Designing a minibinder against a bacterial NADH-quinone oxidoreductase

The starting design is a 75-residue minibinder that lays three strands against an NADH-quinone oxidoreductase from Bacillota, or possibly one domain of it. All structures and binding outcomes here are computed, and none is measured.

Target: MNEERIVNGELTSSPETLLQDMRALRDQAEFAFNRLLDVTAVDRGDAFELLYRLNSWTTNRDLVVRLRVPMTEPRLPSVSGLWAAALFGEREVQDMFGIEFMGHPDPRPLLVLEEGFGFFPLRKSYQLPGRPGQSNRR

Starting design: MSIREFLERGKNVFTEEDREELEKKMEEYERKYGKIDLDKPFMFKLLRRKGNKIVVLVVRRNPDGRIIFRKYIKN

The two are predicted to dock like this:
């Protein structure tokens, strides 16, 4: 990992290099990103875009790590082994979008305060229950 | 700390109406399943329809103690 990959406070990674990049960002002394503040995702139609907000209280820096995951293969490694904060953020993303985080120790959905809406409500393909021919969530 | 006091910490993300709905549903949850320990890790979501939009409110406390308030709106 080198500083040249960081452009305007952002680093682009990939599902294949994510763990390597994230481990380097956490463990190398010049980076020392010891906090994961957030994990979020956006449905871009042909892919999901994952965003990881990192912070170092040691260097007082913020970083966004960004990557795309194909809609046809919506899976990537979990980073929960690097930051425990990812445990809940990855569960939220999985619950909302159906993105699989490989190696996540507890992939249960969020505890619902209300039921009846089906799965993955933030996918662009999601439809409200009751529309003919548009839902197969039985 | 009360559910109302906790949700006030999210006023920059949730409207007053959002917080009132969350409070009501979290209290309903408490009546059914027992008191929510707001000082320990938890993750709740509330889905609702607003016209043609889907609104999802997420409230959670991460294992590291960080609190997240998040609102999703989908047309």
């Amino acid at each position: 990992m080198n500083e040249e990959r960081i452009v305007n406070g952002e680093l682009t990674s990939s599902p294949e290099t994510l763990l390597q990049d994230m481990r380097a960002l956490r463990d190398q002394a010049e980076f020392a990103f010891n906090r994961l503040l957030d994990v979020t995702a956006v449905d871009r139609g042909d892919a999901f875009e994952l965003l990881y907000r990192l912070n170092s209280w040691t260097t007082n820096r913020d970083l966004v790590v960004r990557l795309r995951v194909p809609m046809t293969e919506p899976r990537l490694p979990s980073v929960s082994g690097l930051w425990a904060a990812a445990l809940f953020g990855e569960r939220e993303v999985q619950d909302m979008f159906g993105i699989e985080f490989m190696g996540h120790p507890d992939p249960r959905p969020l505890l619902v305060l209300e039921e009846g809406f089906g799965f993955f409500p933030l996918r662009k393909s999601y439809q409200l229950p009751g529309r003919p021919g548009q839902s197969n969530r039985r | 700390m009360s559910i109302r006091e906790f949700l006030e910490r999210g006023k920059n993300v949730f409207t007053e109406e959002d917080r009132e709905e969350l409070e009501k549903k979290m209290e309903e949850y408490e009546r059914k399943y027992g008191k929510i320990d707001l000082d320990k890790p938890f993750m709740f979501k509330l889905l609702r329809r607003k016209g043609n939009k889907i609104v999802v409110l997420v409230v959670r406390r991460n294992p590291d103690g960080r609190i997240i308030f998040r609102k999703y709106i989908k047309n």

The binder's first strand runs along a target loop around Leu113, while the other two cross a helical surface bearing Phe88, Glu92 and Met96. Binder Arg60 and Arg70 form salt bridges with target Asp38 and Glu92. Each design makes one substitution in the binder and is compared with the reference, the best design so far, which is initially the starting one.

What does R49K do to a first-strand arginine that only grazes target Phe117 and Leu128?

Result: Predicted affinity is about the same, and the reference stays. Lysine rests against Leu128 and keeps the positive charge, so probably little changes at this light contact.

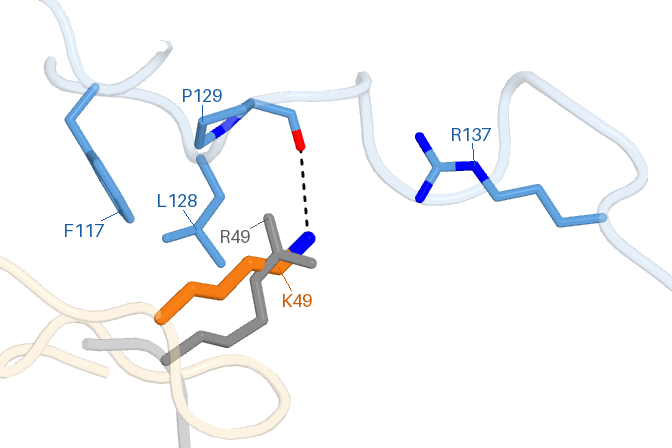
R49K, with the old side chain in gray, the new one in orange, and target residues including Phe117 and Leu128 in blue. Throughout, dashed lines are the polar contacts of just the one model drawn; the text counts only contacts that most of the models share.

Leu47, on the same strand, lies against target Phe117 and Pro121. How does L47E fare?

Result: It comes out level in the prediction and is not kept. Glutamate retains only the Phe117 contact, but binder Arg48 gains a salt bridge with target Glu114, which may compensate.

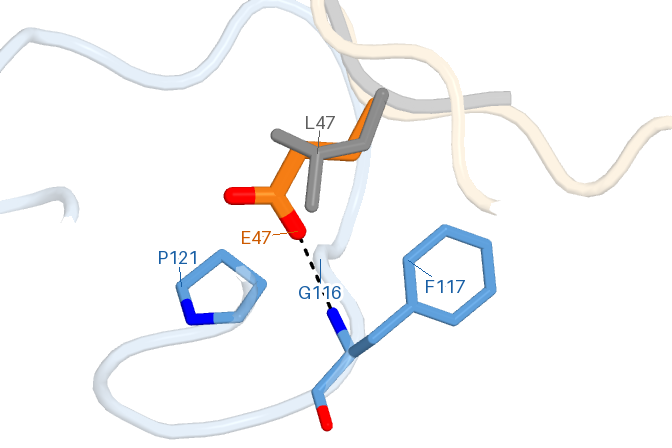
L47E beside target Phe117 and Pro121.

First-strand Lys45 forms a salt bridge with target Asp95, touches Met96 and makes a backbone hydrogen bond with Leu113. What follows from K45T?

Result: Predicted affinity is essentially unchanged, so the reference stands. Threonine trades those contacts for one with target Leu111, and binder Arg49 gains a hydrogen bond to the backbone of target Pro129. The lysine's salt bridge apparently adds little overall.

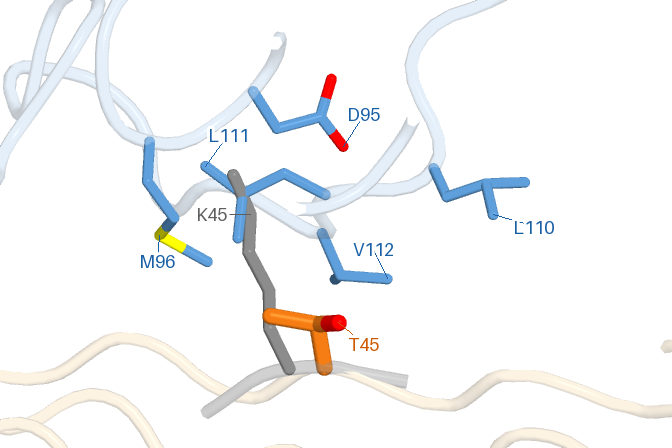
K45T near target Asp95, Met96 and Leu111.

Met43, also on the first strand, nestles against target Phe88, Arg91 and Glu92. What is the effect of M43F?

Result: Predicted affinity decreases, and methionine stays. The ring keeps Phe88 and Arg91 and reaches Leu110, but loses Glu92, while binder Arg49 comes near the like-charged target Arg131. A flexible side chain may fit this spot better than a rigid ring.

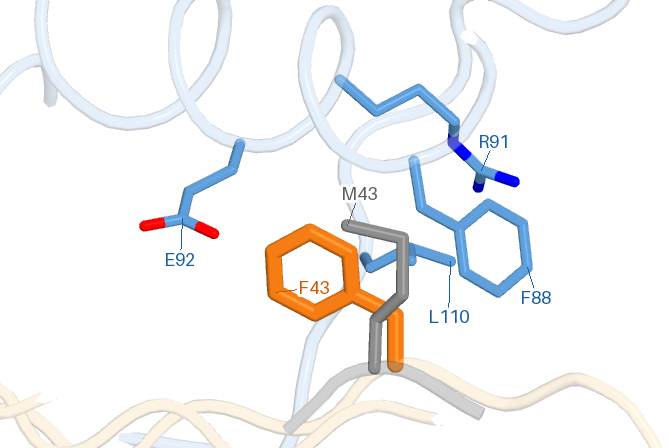
M43F among target Phe88, Arg91, Glu92 and Leu110.

What happens when K45E reverses the charge of the lysine paired with target Asp95?

Result: The design comes out ahead in the prediction and becomes the reference. Glutamate still touches Asp95 and Met96, and binder Met43 gains a contact with target Pro109. Two negative charges now sit close together, so the contacts do not readily explain the gain.

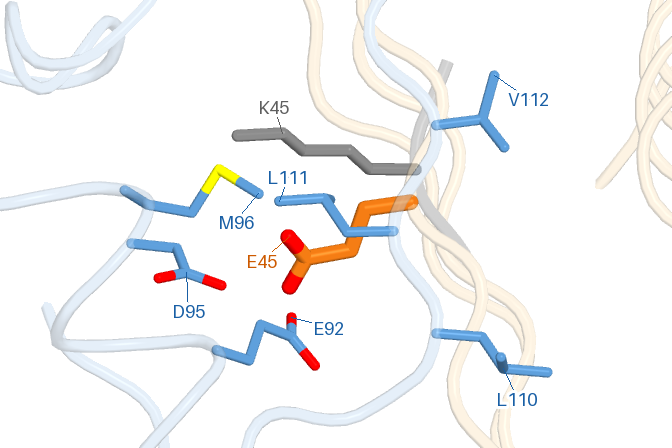
K45E near target Asp95 and Met96.

On the second strand, Arg60 bridges to target Asp38 and Glu92 and leans on Phe88. How does R60A compare?

Result: This design is expected to be a weaker binder and is set aside. Alanine makes no lasting contact with the target, and removing a positive charge from between two acids is the likely cost.

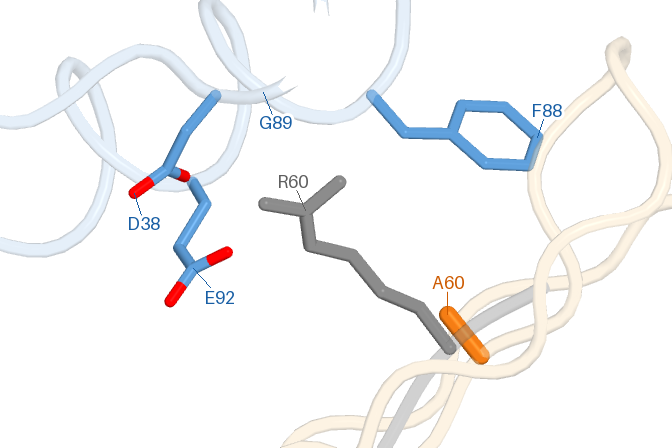
R60A facing target Asp38, Phe88 and Glu92.

Glu45 sits against target Asp95 and Met96. What does the hydrophobic substitution E45I bring?

Result: Predicted affinity decreases, so glutamate remains. Isoleucine touches Leu111 instead, and the contact between binder Met43 and target Pro109 disappears. Like threonine, this short, branched side chain may lack the reach to cover Met96.

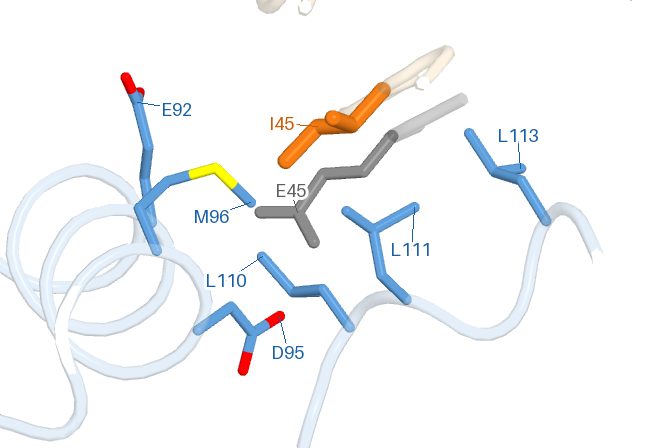
E45I near target Asp95, Met96 and Leu111.

Second-strand Ile54 contacts target Tyr126 and Leu128. What comes of moving its branch point with I54L?

Result: Predicted affinity increases, and Leu54 joins Glu45 in the new reference. Leucine touches target Phe117, Pro121 and Leu128, and binder Leu47, Arg49 and Lys74 each gain a contact, though Met43 and Tyr72 each lose one. Leucine's shape seems to suit this hydrophobic patch better.

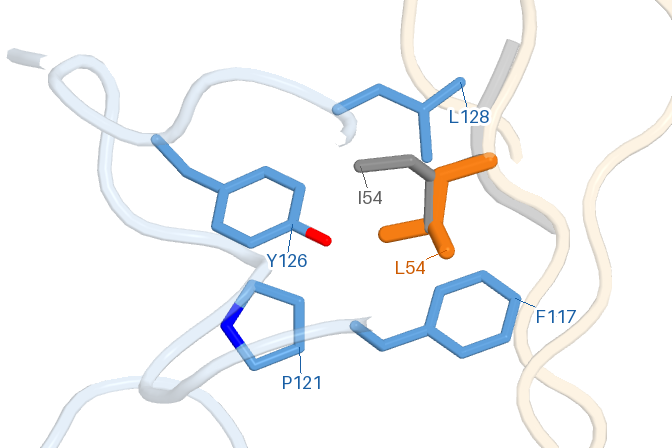
I54L among target Phe117, Pro121, Tyr126 and Leu128.

Glu45 now touches target Leu111 as well as Asp95 and Met96. Where does E45R lead?

Result: The design is expected to be a stronger binder and takes over as the reference. Arginine forms salt bridges with target Asp95 and Glu114, lies against Met96, Leu110 and Val112, and hydrogen-bonds to the backbone of Gly118. Its own backbone pairs with Leu111 and Leu113. Binder Lys25, Met26 and Tyr29 also settle onto target Leu113, although a few first-strand contacts are lost. Since glutamate outdid lysine, charge alone is an unlikely explanation. Arginine's reach and its ability to donate several hydrogen bonds probably matter.

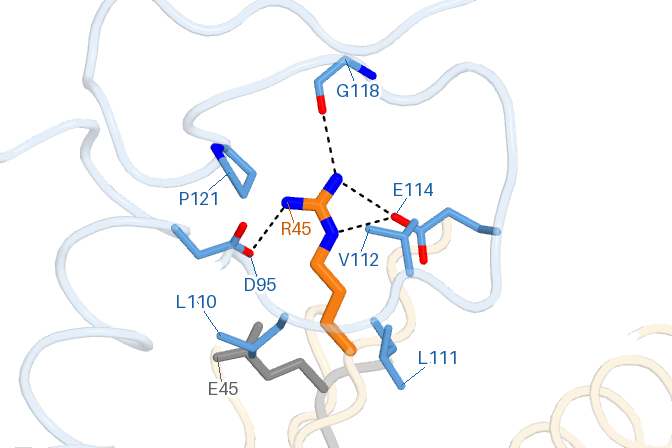
E45R with target Asp95, Leu111, Glu114 and Gly118.

Arg45 links target Asp95 to the loop around Glu114. How does the aromatic substitution R45W perform?

Result: It comes out far behind in the prediction, and arginine stays. Tryptophan touches only Asp95 and Met96. Binder Met26 and Tyr29 leave target Leu113, and binder Met43 loses a backbone hydrogen bond with target Leu111. The bulky ring apparently cannot hold the loop as arginine does.

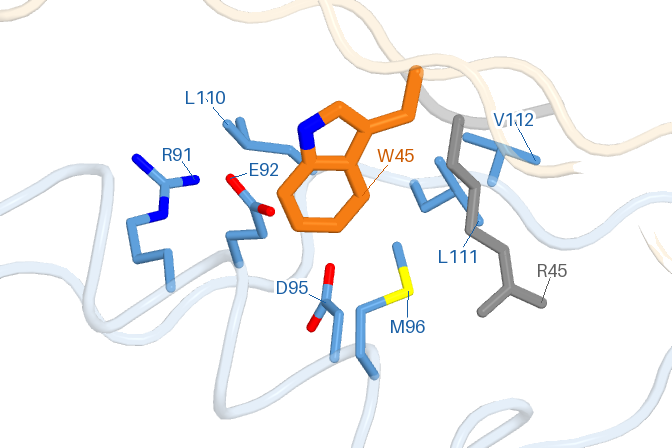
R45W near target Asp95, Met96 and Leu111.

Leu47 now contacts target Glu114, Phe117 and Pro121, with a backbone hydrogen bond to Glu114. What does L47F change?

Result: Predicted affinity decreases, leaving the reference in place. Phenylalanine keeps Phe117 and Pro121 but loses both links to Glu114, and binder Arg45 slips off target Val112. The larger ring may nudge the loop away.

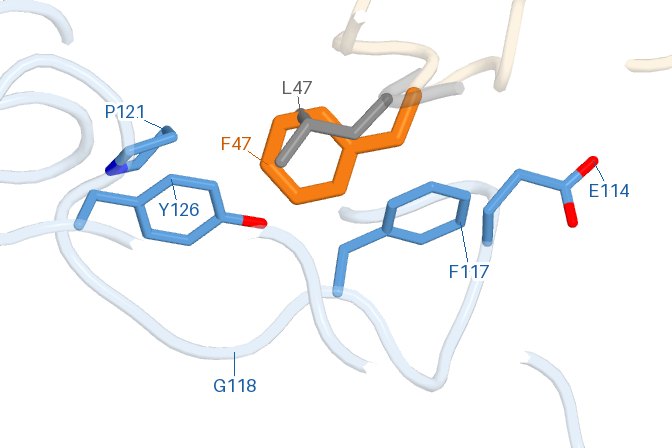
L47F beside target Glu114, Phe117 and Pro121.

Lys53, on the second strand, just brushes target Leu128. What about K53R?

Result: The prediction puts the two designs about even, and lysine stays. Arginine has the same charge and the same faint contact, which suggests a peripheral position.

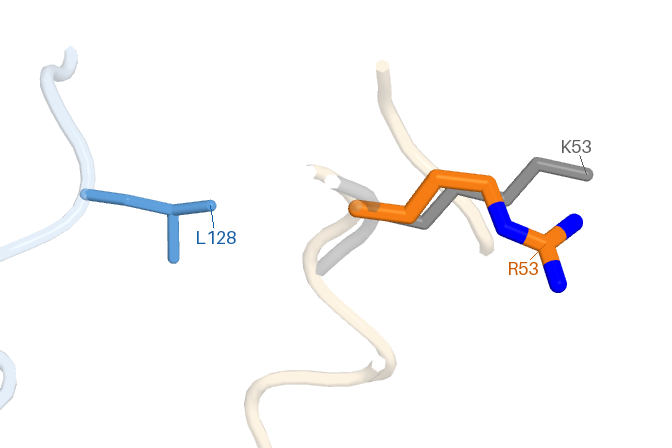
K53R near target Leu128.

How does R45H fare in place of the arginine that bridges target Asp95 and Glu114?

Result: This design is expected to be a much weaker binder and is dropped. Histidine touches only Leu110, and binder Lys25, Met26 and Tyr29 all lose target Leu113. Shorter and mostly uncharged, histidine probably cannot span the two acids.

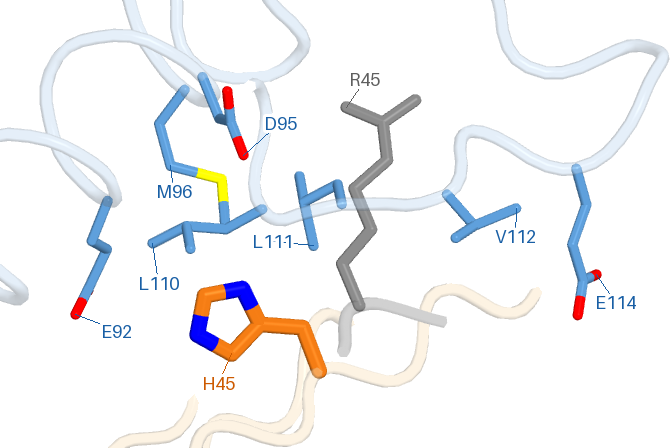
R45H near target Asp95, Leu110 and Glu114.

Second-strand Asn62 rests on target Phe88. What happens with N62F?

Result: Predicted affinity decreases sharply, so asparagine stays. The computation finds no reliable binding arrangement, leaving no new contacts to interpret. Crowding or a disturbed binder fold is possible, but the cause is unknown.

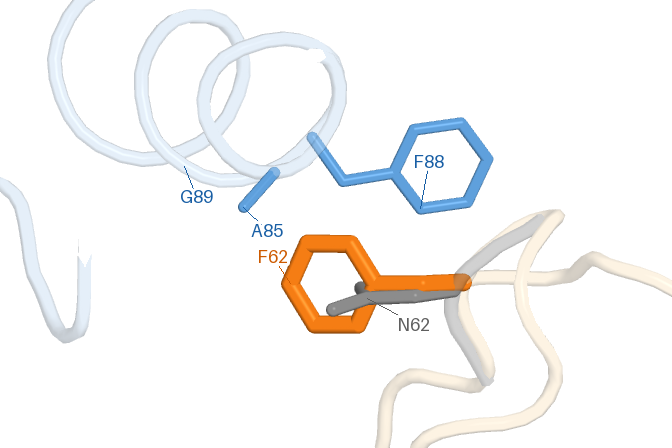
N62F laid onto the reference's pose, near target Ala85, Phe88 and Gly89.

Tyr29, on the binder's second helix, lies against target Leu113. What is the effect of Y29T?

Result: The design falls far behind in the prediction and is not kept. Threonine only skims target Val112, binder Lys25 and Met26 lose Leu113, and Met43 loses its backbone bond with target Leu111. The large ring likely anchors the helix against this loop.

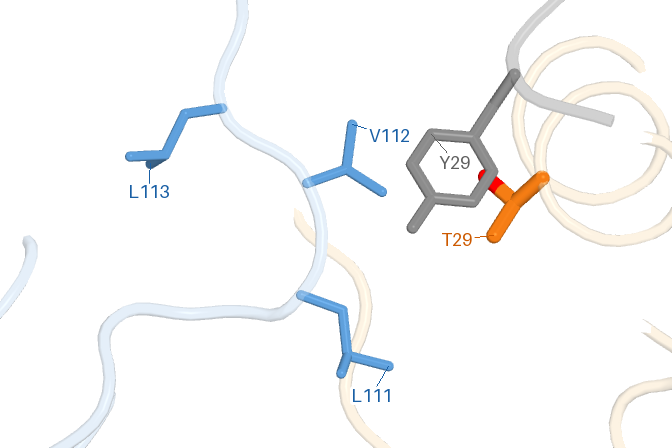
Y29T near target Val112 and Leu113.

What does L47I do to the leucine lying against target Glu114, Phe117 and Pro121?

Result: Predicted affinity holds roughly steady, and leucine remains. Isoleucine keeps all three contacts and the backbone bond to Glu114, so a side chain of similar size seems to serve equally well.

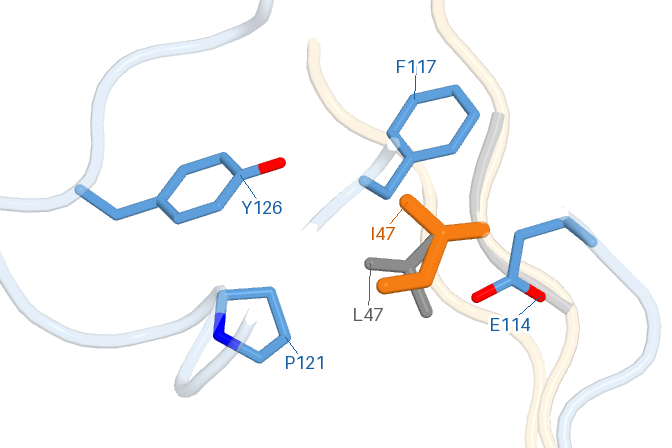
L47I beside target Glu114, Phe117 and Pro121.

In the reference, Arg60 touches target Phe88 and forms a salt bridge with Glu92. How does R60M compare?

Result: Predicted affinity decreases greatly, and arginine stays. Methionine hardly reaches either residue, and binder Arg45 loses its hydrogen bond to target Gly118. Taken with the alanine design, this suggests that the position needs positive charge and that length alone is not enough.

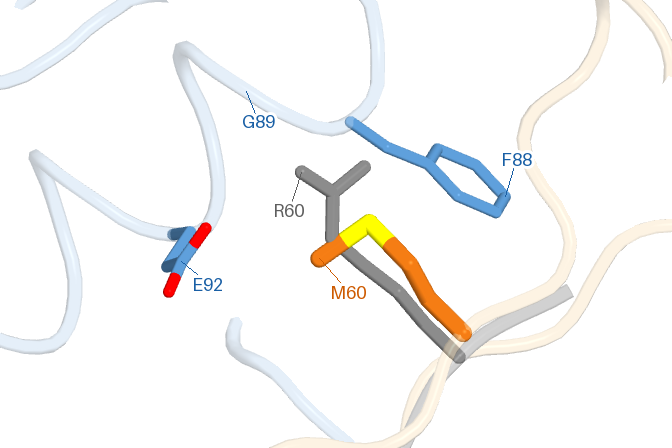
R60M facing target Phe88 and Glu92.

The best design overall carries K45R, reached by way of glutamate, and I54L. It comes out far ahead of the starting design in the prediction, and its interface is modelled with confidence.

Final design: MSIREFLERGKNVFTEEDREELEKKMEEYERKYGKIDLDKPFMFRLLRRKGNKLVVLVVRRNPDGRIIFRKYIKN

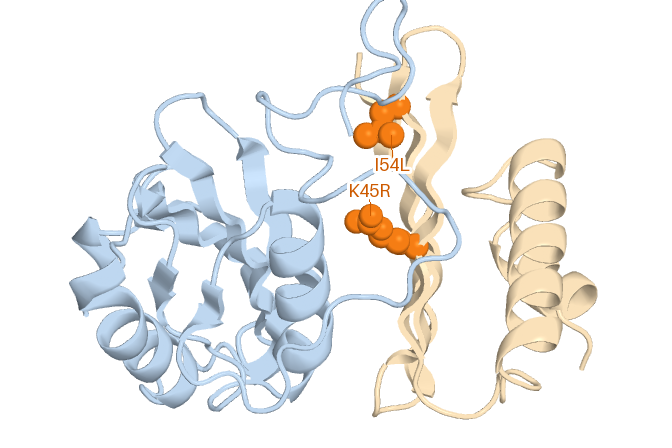
The final complex, with the target in pale blue, the binder in pale orange, and the side chains changed by K45R and I54L as orange spheres.

Against this target, the predictions favor a binder that pairs its first strand with the loop around Leu113 and meets the nearby acids with arginines. Binder Arg45 is central, joining target Asp95 and Glu114, and binder Arg60 engages target Glu92. Binder Arg70 also pairs with the acids Asp38 and Glu92, though it is never varied. For packing, the predictions favor a large side chain such as Tyr29 over target Leu113, flexible Met43 against Phe88, and Leu54 with leucine or isoleucine at 47 on the patch around Phe117 and Pro121. Binder positions 49 and 53 appear to accept either lysine or arginine. The predictions argue against tryptophan or histidine at 45, phenylalanine at 43, 47 or 62, shrinking Tyr29, and removing the charge at 60.